Target, peptide-methionine (R)-S-oxide reductase from an unclassified Pseudoalteromonas: MKTCWTKHLTQEQKAVCEHGGTEYPHTGEYNNHFEKGVYACICCKLPLFDGDSKFKTGCGWPAFVKPFDNAVKYLVDETHGMKRTEVRCNKCDSHLGHVFDDGPTEEGTRYCINSICLSFDNYN

Starting minibinder: QKLSPEQRKELREIALLLIDYAVKNDKRAKKAKEEWKESLKDMTDQEMIEFAFALGIHIEELGPPPPEVEEAFKKLEELAKELNR

Predicted structure:
Amino acid sequence: MKTCWTKHLTQEQKAVCEHGGTEYPHTGEYNNHFEKGVYACICCKLPLFDGDSKFKTGCGWPAFVKPFDNAVKYLVDETHGMKRTEVRCNKCDSHLGHVFDDGPTEEGTRYCINSICLSFDNYN
Amino acid sequence: QKLSPEQRKELREIALLLIDYAVKNDKRAKKAKEEWKESLKDMTDQEMIEFAFALGIHIEELGPPPPEVEEAFKKLEELAKELNR
Repeated sequence: MKTCWTKHLTQEQKAVCEHGGTEYPHTGEYNNHFEKGVYACICCKLPLFDGDSKFKTGCGWPAFVKPFDNAVKYLVDETHGMKRTEVRCNKCDSHLGHVFDDGPTEEGTRYCINSICLSFDNYN
Repeated sequence: QKLSPEQRKELREIALLLIDYAVKNDKRAKKAKEEWKESLKDMTDQEMIEFAFALGIHIEELGPPPPEVEEAFKKLEELAKELNR
């Protein structure tokens, strides 16, 4: 990930976006946030998720059914005895979170995304 | 795969142990204690595994954990492998 995308971020934002950390569950600004609009990458401002794709879960991080087309890329993550799919911003390579196959819709996906990696803009 | 009832109980006990340790050792965790404990009641096995690992990442950043927390991490990894078999 290029430092030009992260040089103005806080240390907490860098720990997640640049270094692949995970925010504490239930602490993120957007965890309980449900408004119409767009969630964008905090690093590069690429639109990532439509607010209409967000759904409530008890797990403690923002959850989305799907991203905008081509907004994210995927890597295999075999850390901690798990096999997960890491989700990164397709433009700046920021770590965002993981995607799981246990989602509530016919798409079946749950994008579990760190709130600290996102910014939000209302449609209006 | 599903976890057995005994394994699910063990997972919940691990999560509670990690909550208590994080709360004692990280000021950011103190405010979340009650919400974390309440949320465990409605988590799936996969969600609880993800939750416990997220706490574990932060706990390791605080410095070397005591032996009982290290043992909990080893058990958590084994439960994760079992769930994903």

All structures and binding outcomes below were predicted by computation, and none was measured.

## Mutant 1: E47K/F51Y

E47K/F51Y was predicted to impair binding. Binder Glu47 had rested against target Cys59, whereas lysine put a positive charge beside target Arg110, a likely repulsion. Tyr51 kept the phenylalanine's contact with target Pro25, reached Cys59 and Trp61, and hydrogen-bonded to His26, but binder Leu55 lost Pro25. The starting design remained the reference.

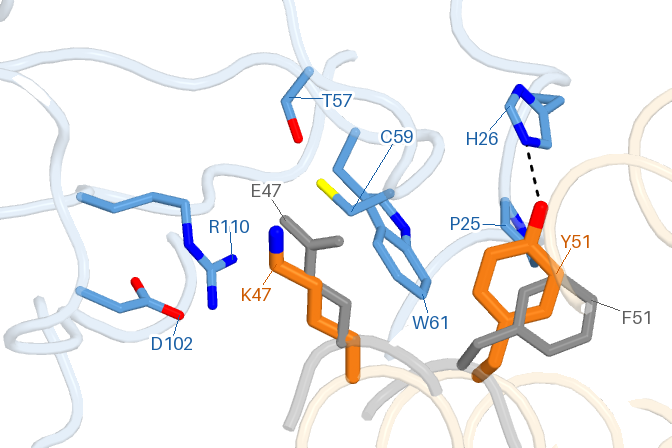
E47K/F51Y near target Pro25, His26, Cys59 and Arg110, with old side chains gray, new ones orange and target residues blue. The close-ups each come from a single predicted structure, whose polar contacts are dashed; the text follows the consensus of the predictions, so the two can differ.

## Mutant 2: F53I

The predicted affinity class for F53I was improved. Isoleucine, on helix 3, touched target His80 and Met82 as phenylalanine had. The smaller side chain may have let its neighbors settle closer: binder Ile57 and Glu77 gained contacts with target His80, and binder Ala80 with target Gly81. This became the reference.

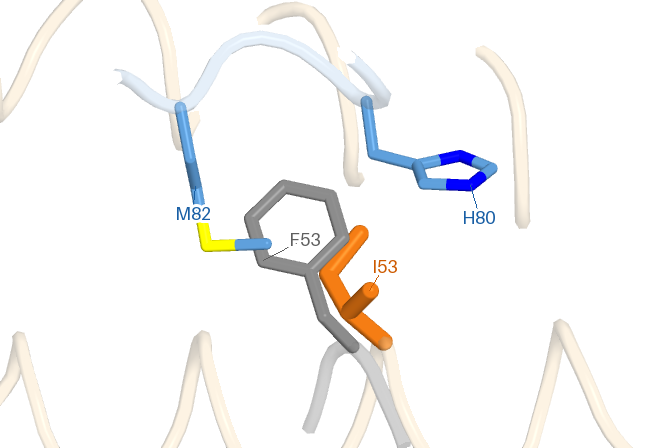
F53I beside target His80 and Met82.

## Mutant 3: R28K

Given R28K, modelled binding rose. Both arginine and lysine, on helix 2, formed a salt bridge with target Glu12 and lay against Tyr24, so the contacts did not explain the gain. R28K was carried forward.

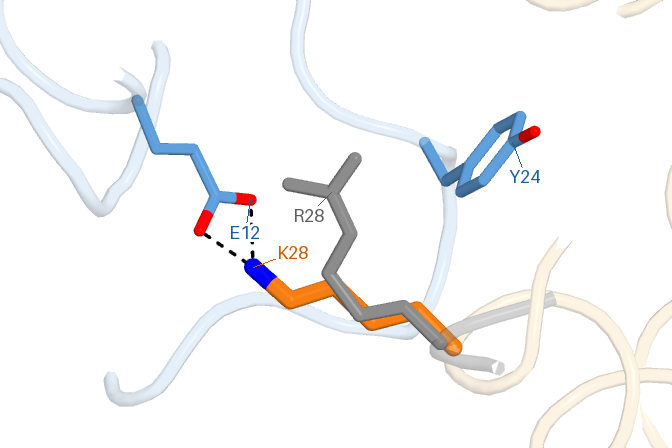
R28K with target Glu12 and Tyr24.

## Mutant 4: E47M/G56K

E47M/G56K was predicted to improve binding. Binder Glu47 had only grazed target Cys59, while methionine settled against it, a plausible fit for a nonpolar side chain. Lys56 hydrogen-bonded to target His80, where glycine had made no steady contact, although binder Phe73 and Glu77 lost interactions with that histidine. Either mutation could have supplied the gain, and both were kept.

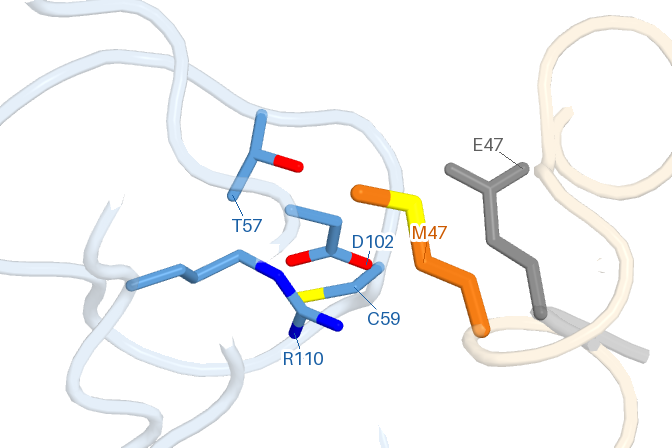
E47M near target Cys59 and Arg110.

## Mutant 5: E35S/A54N

The computed affinity class for E35S/A54N was compromised. Ser35 still touched target His26 but lacked the glutamate's hydrogen bond. Asn54 kept the alanine's contact with target Trp61 and added hydrogen bonds to Thr22 and the Glu23 backbone. Binder Leu55 lost target Pro25, suggesting that the larger residue disturbed the fit next door. The pair was dropped.

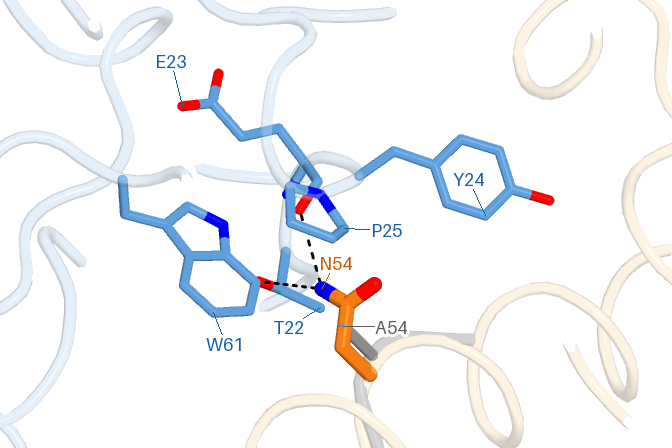
A54N among target Thr22, Glu23, Pro25 and Trp61.

## Mutant 6: F51W/N84L

With F51W/N84L, predicted binding dropped sharply. Trp51 retained target Pro25, reached Trp61 and hydrogen-bonded to the Cys59 backbone. On helix 4, binder residue 84 traded target Met82 for Lys83, and elsewhere binder Ser39 lost target His26. Like tyrosine, tryptophan may have been too large at position 51, though neither was tested alone. The reference stood.

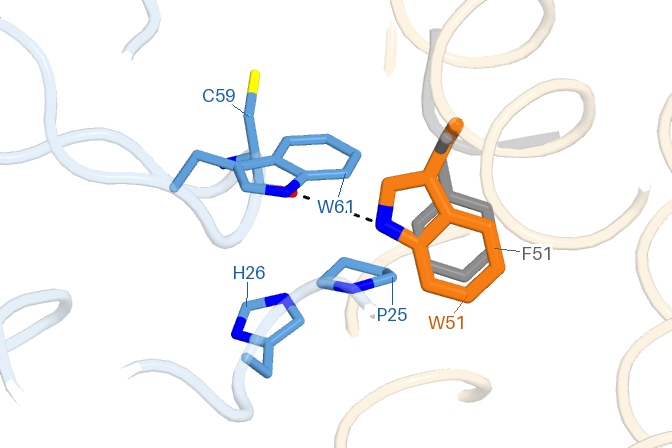
F51W near target Pro25, Cys59 and Trp61.

## Mutant 7: A80H/K81Q

A80H/K81Q was expected to weaken binding. Binder Ala80 and Lys81 had both lain against target Gly81, with Lys81 making a backbone-to-backbone hydrogen bond. The new histidine met target Met82 instead, Gln81 only brushed Gly81, and binder Ile49 lost Met82. Helix 4 may have needed a closer approach to this loop. Neither mutation was kept.

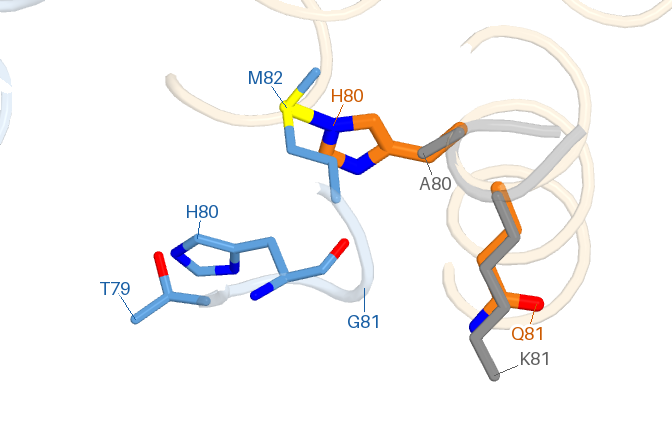
A80H/K81Q beside target Gly81 and Met82.

## Mutant 8: K75R

The predicted affinity class for K75R was unaltered. Neither side chain at this helix 4 position made steady contact with the target, and the charge was conserved. The reference kept Lys75.

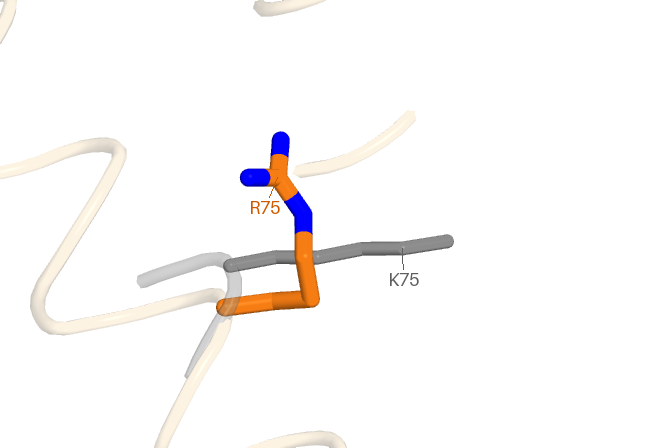
K75R, with no target residue close enough to draw.

## Mutant 9: E50K/I57V

Given E50K/I57V, computed binding fell steeply. In this comparison, binder Glu50 had formed a salt bridge with target Arg84. Lysine placed a like charge there, which probably outweighed its new hydrogen bond to target His98 and contacts with Trp61 and Cys112. Val57 also barely reached target His80, which isoleucine had touched. Both were discarded.

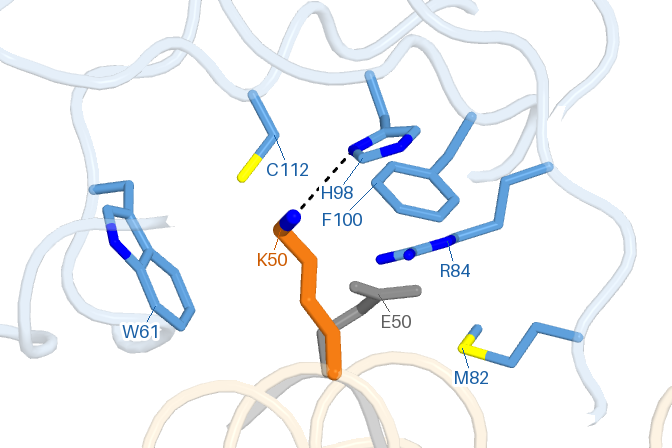
E50K among target Trp61, Arg84, His98, Phe100 and Cys112.

## Mutant 10: M43L/T44S

M43L/T44S was predicted to strengthen binding. Both sat in the binder loop before helix 3. Met43 had skimmed target Gly58, and leucine skimmed Cys59 as well, while residue 44 had no steady contact in either form. These faint contacts left the gain unexplained. The mutant became the reference.

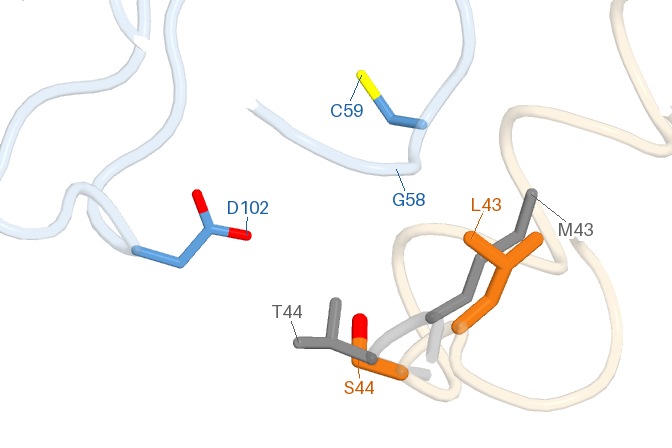
M43L/T44S near target Gly58 and Cys59.

## Mutant 11: I49L/E50Q

The modelled affinity class for I49L/E50Q was essentially unaltered. Leu49 loosened the isoleucine's contact with target Met82. Binder Glu50, here paired with target Arg110, gave way to a glutamine that kept Phe100, touched Met82 and hydrogen-bonded to Arg84. A neutral polar residue thus seemed tolerable between the arginines. The reference was retained.

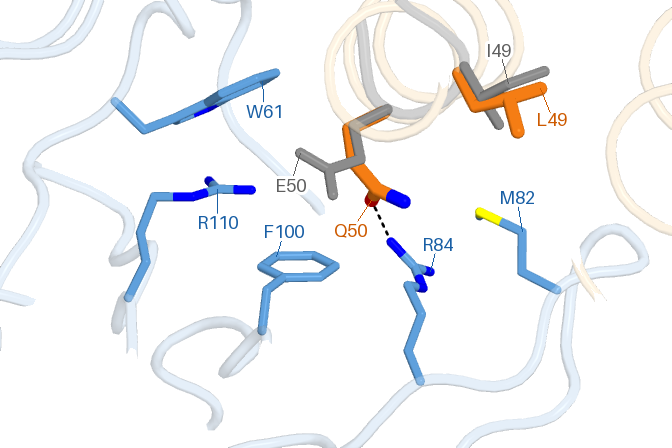
I49L/E50Q near target Met82, Arg84, Phe100 and Arg110.

## Mutant 12: A32M/I57M

With A32M/I57M, predicted binding rose. Binder Ala32 had made no steady contact, but methionine reached target His26 and Thr27. Met57 kept target His80 and extended to Gly21. The long, flexible side chains presumably covered more surface, offsetting the lost hydrogen bond from binder Glu35 to target His26. Their contributions were not separated, and both were carried forward.

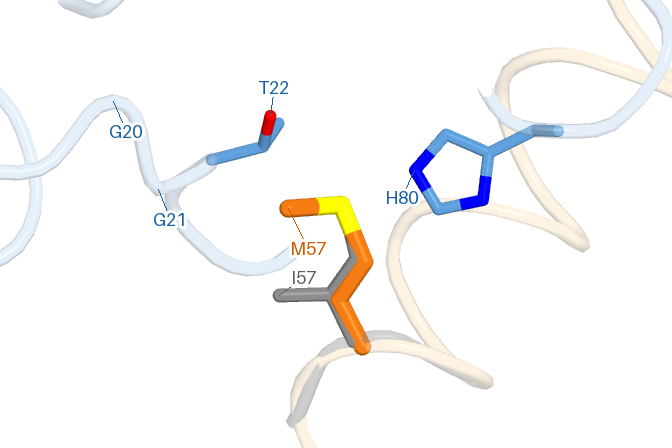
I57M beside target Gly21 and His80.

## Mutant 13: D26I/H58I

D26I/H58I was predicted to impair binding. Both isoleucines still touched target Tyr24, but their side chains could not hydrogen-bond. Binder Asp26 had bonded to Tyr24, and binder His58 to the backbone of target Thr22 and Tyr24. Binder Ala29 and Leu55 also lost their hold on this loop, suggesting that the polar residues had helped position it. The reference stood.

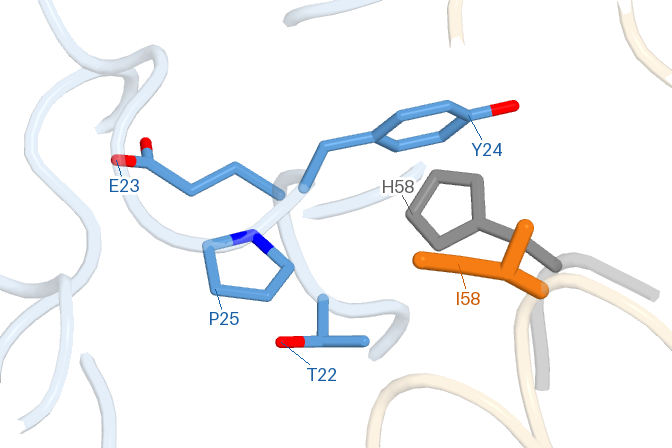
H58I beside target Thr22, Glu23, Tyr24 and Pro25.

## Mutant 14: A54M/L55V

The predicted affinity class for A54M/L55V was severely compromised. Met54 reached only the alanine's partners, target Thr22 and Trp61, while the shorter Val55 lost target Tyr24 and Pro25. Binder His58 also lost its hydrogen bond to the Tyr24 backbone. Added bulk at 54, reduced reach at 55, or both may have unseated helix 3. The pair was dropped.

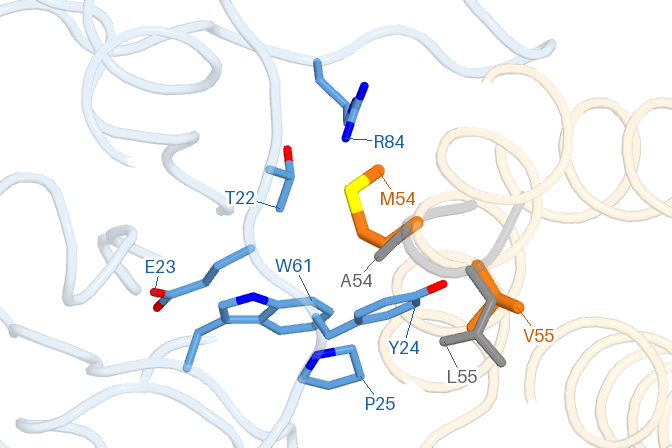
A54M/L55V near target Thr22, Tyr24, Pro25 and Trp61.

## Mutant 15: I53V

Given I53V, computed binding stayed about level. Valine preserved the contacts with target His80 and Met82, suggesting that either compact, branched side chain sufficed. Ile53 stayed in the reference.

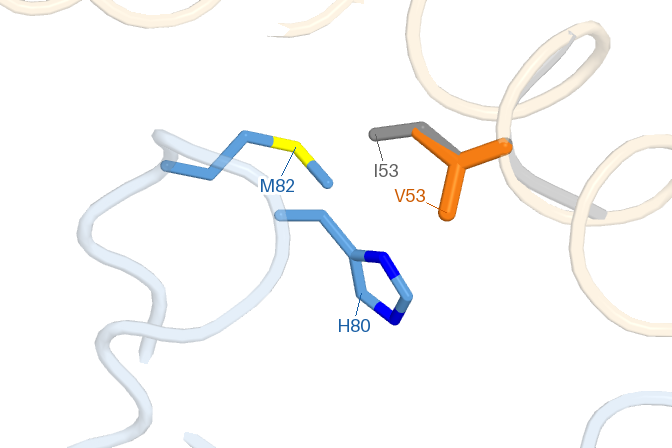
I53V beside target His80 and Met82.

## Mutant 16: E35L

E35L made little difference to predicted binding. Binder Glu35 no longer hydrogen-bonded to target His26 in the reference, and leucine touched that residue just as it had. The charge appeared dispensable, and the reference was unchanged.

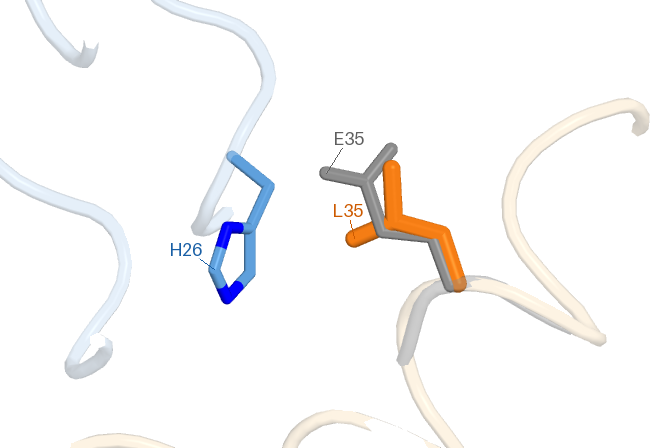
E35L beside target His26.

## Mutant 17: W36Y/M47H

The modelled affinity class for W36Y/M47H was compromised. Tyr36 reproduced the tryptophan's contacts with target Tyr24, Pro25 and His26, including the hydrogen bond to the Pro25 backbone. His47 kept target Cys59 and Arg110 and added a hydrogen bond to the latter. The cost may have lain elsewhere, as binder Leu55 lost target Pro25 and binder Asn84 lost target Met82. Neither mutation was kept.

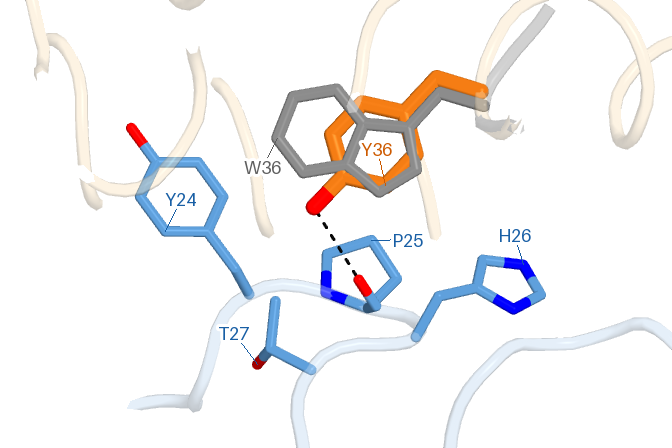
W36Y beside target Tyr24, Pro25 and His26.

## Final design

Mutant 12 was the best overall, carrying R28K/A32M/M43L/T44S/E47M/F53I/G56K/I57M. It was predicted to bind far better than the starting design, with a confidently modelled interface.

Final sequence: QKLSPEQRKELREIALLLIDYAVKNDKKAKKMKEEWKESLKDLSDQMMIEFAIALKMHIEELGPPPPEVEEAFKKLEELAKELNR

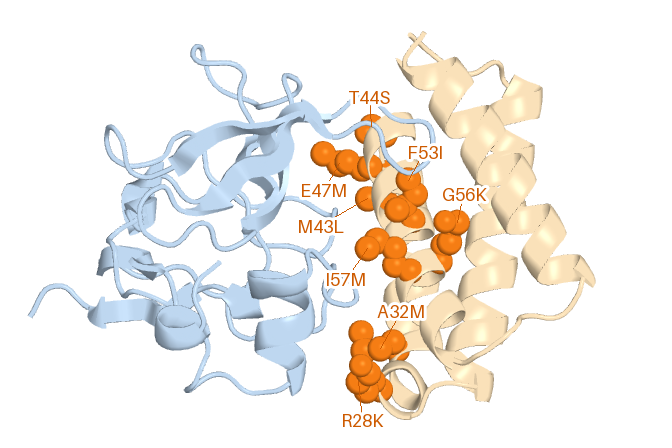
The final complex, with the target pale blue, the binder pale orange and side chains that differ from the start as orange spheres.

## What the predictions favored

Around the target's Thr22–Thr27 loop, the predictions favored nonpolar contact from binder Met32, Trp36, Phe51 and Leu55, a small Ala54, and hydrogen bonds from Asp26 and His58. Lysine was preferred to arginine at binder position 28, opposite target Glu12. Every mutant that lost the contact between Leu55 and target Pro25 fared worse.

At target His80–Met82, they favored a compact, branched residue at binder position 53, with Lys56, Met57 and a close approach by Ala80 and Lys81. Near target Cys59, Phe100 and the arginines, they favored binder Met47 and either glutamate or glutamine at position 50.

The changes to avoid were lysine at binder positions 47 or 50, larger residues at 51 or 54, valine at 55 or 57, and loss of the polar groups at 26 and 58. All were tested in pairs, so their individual effects remained inferences. Extra hydrogen bonds often failed to improve predicted binding when existing contacts were lost.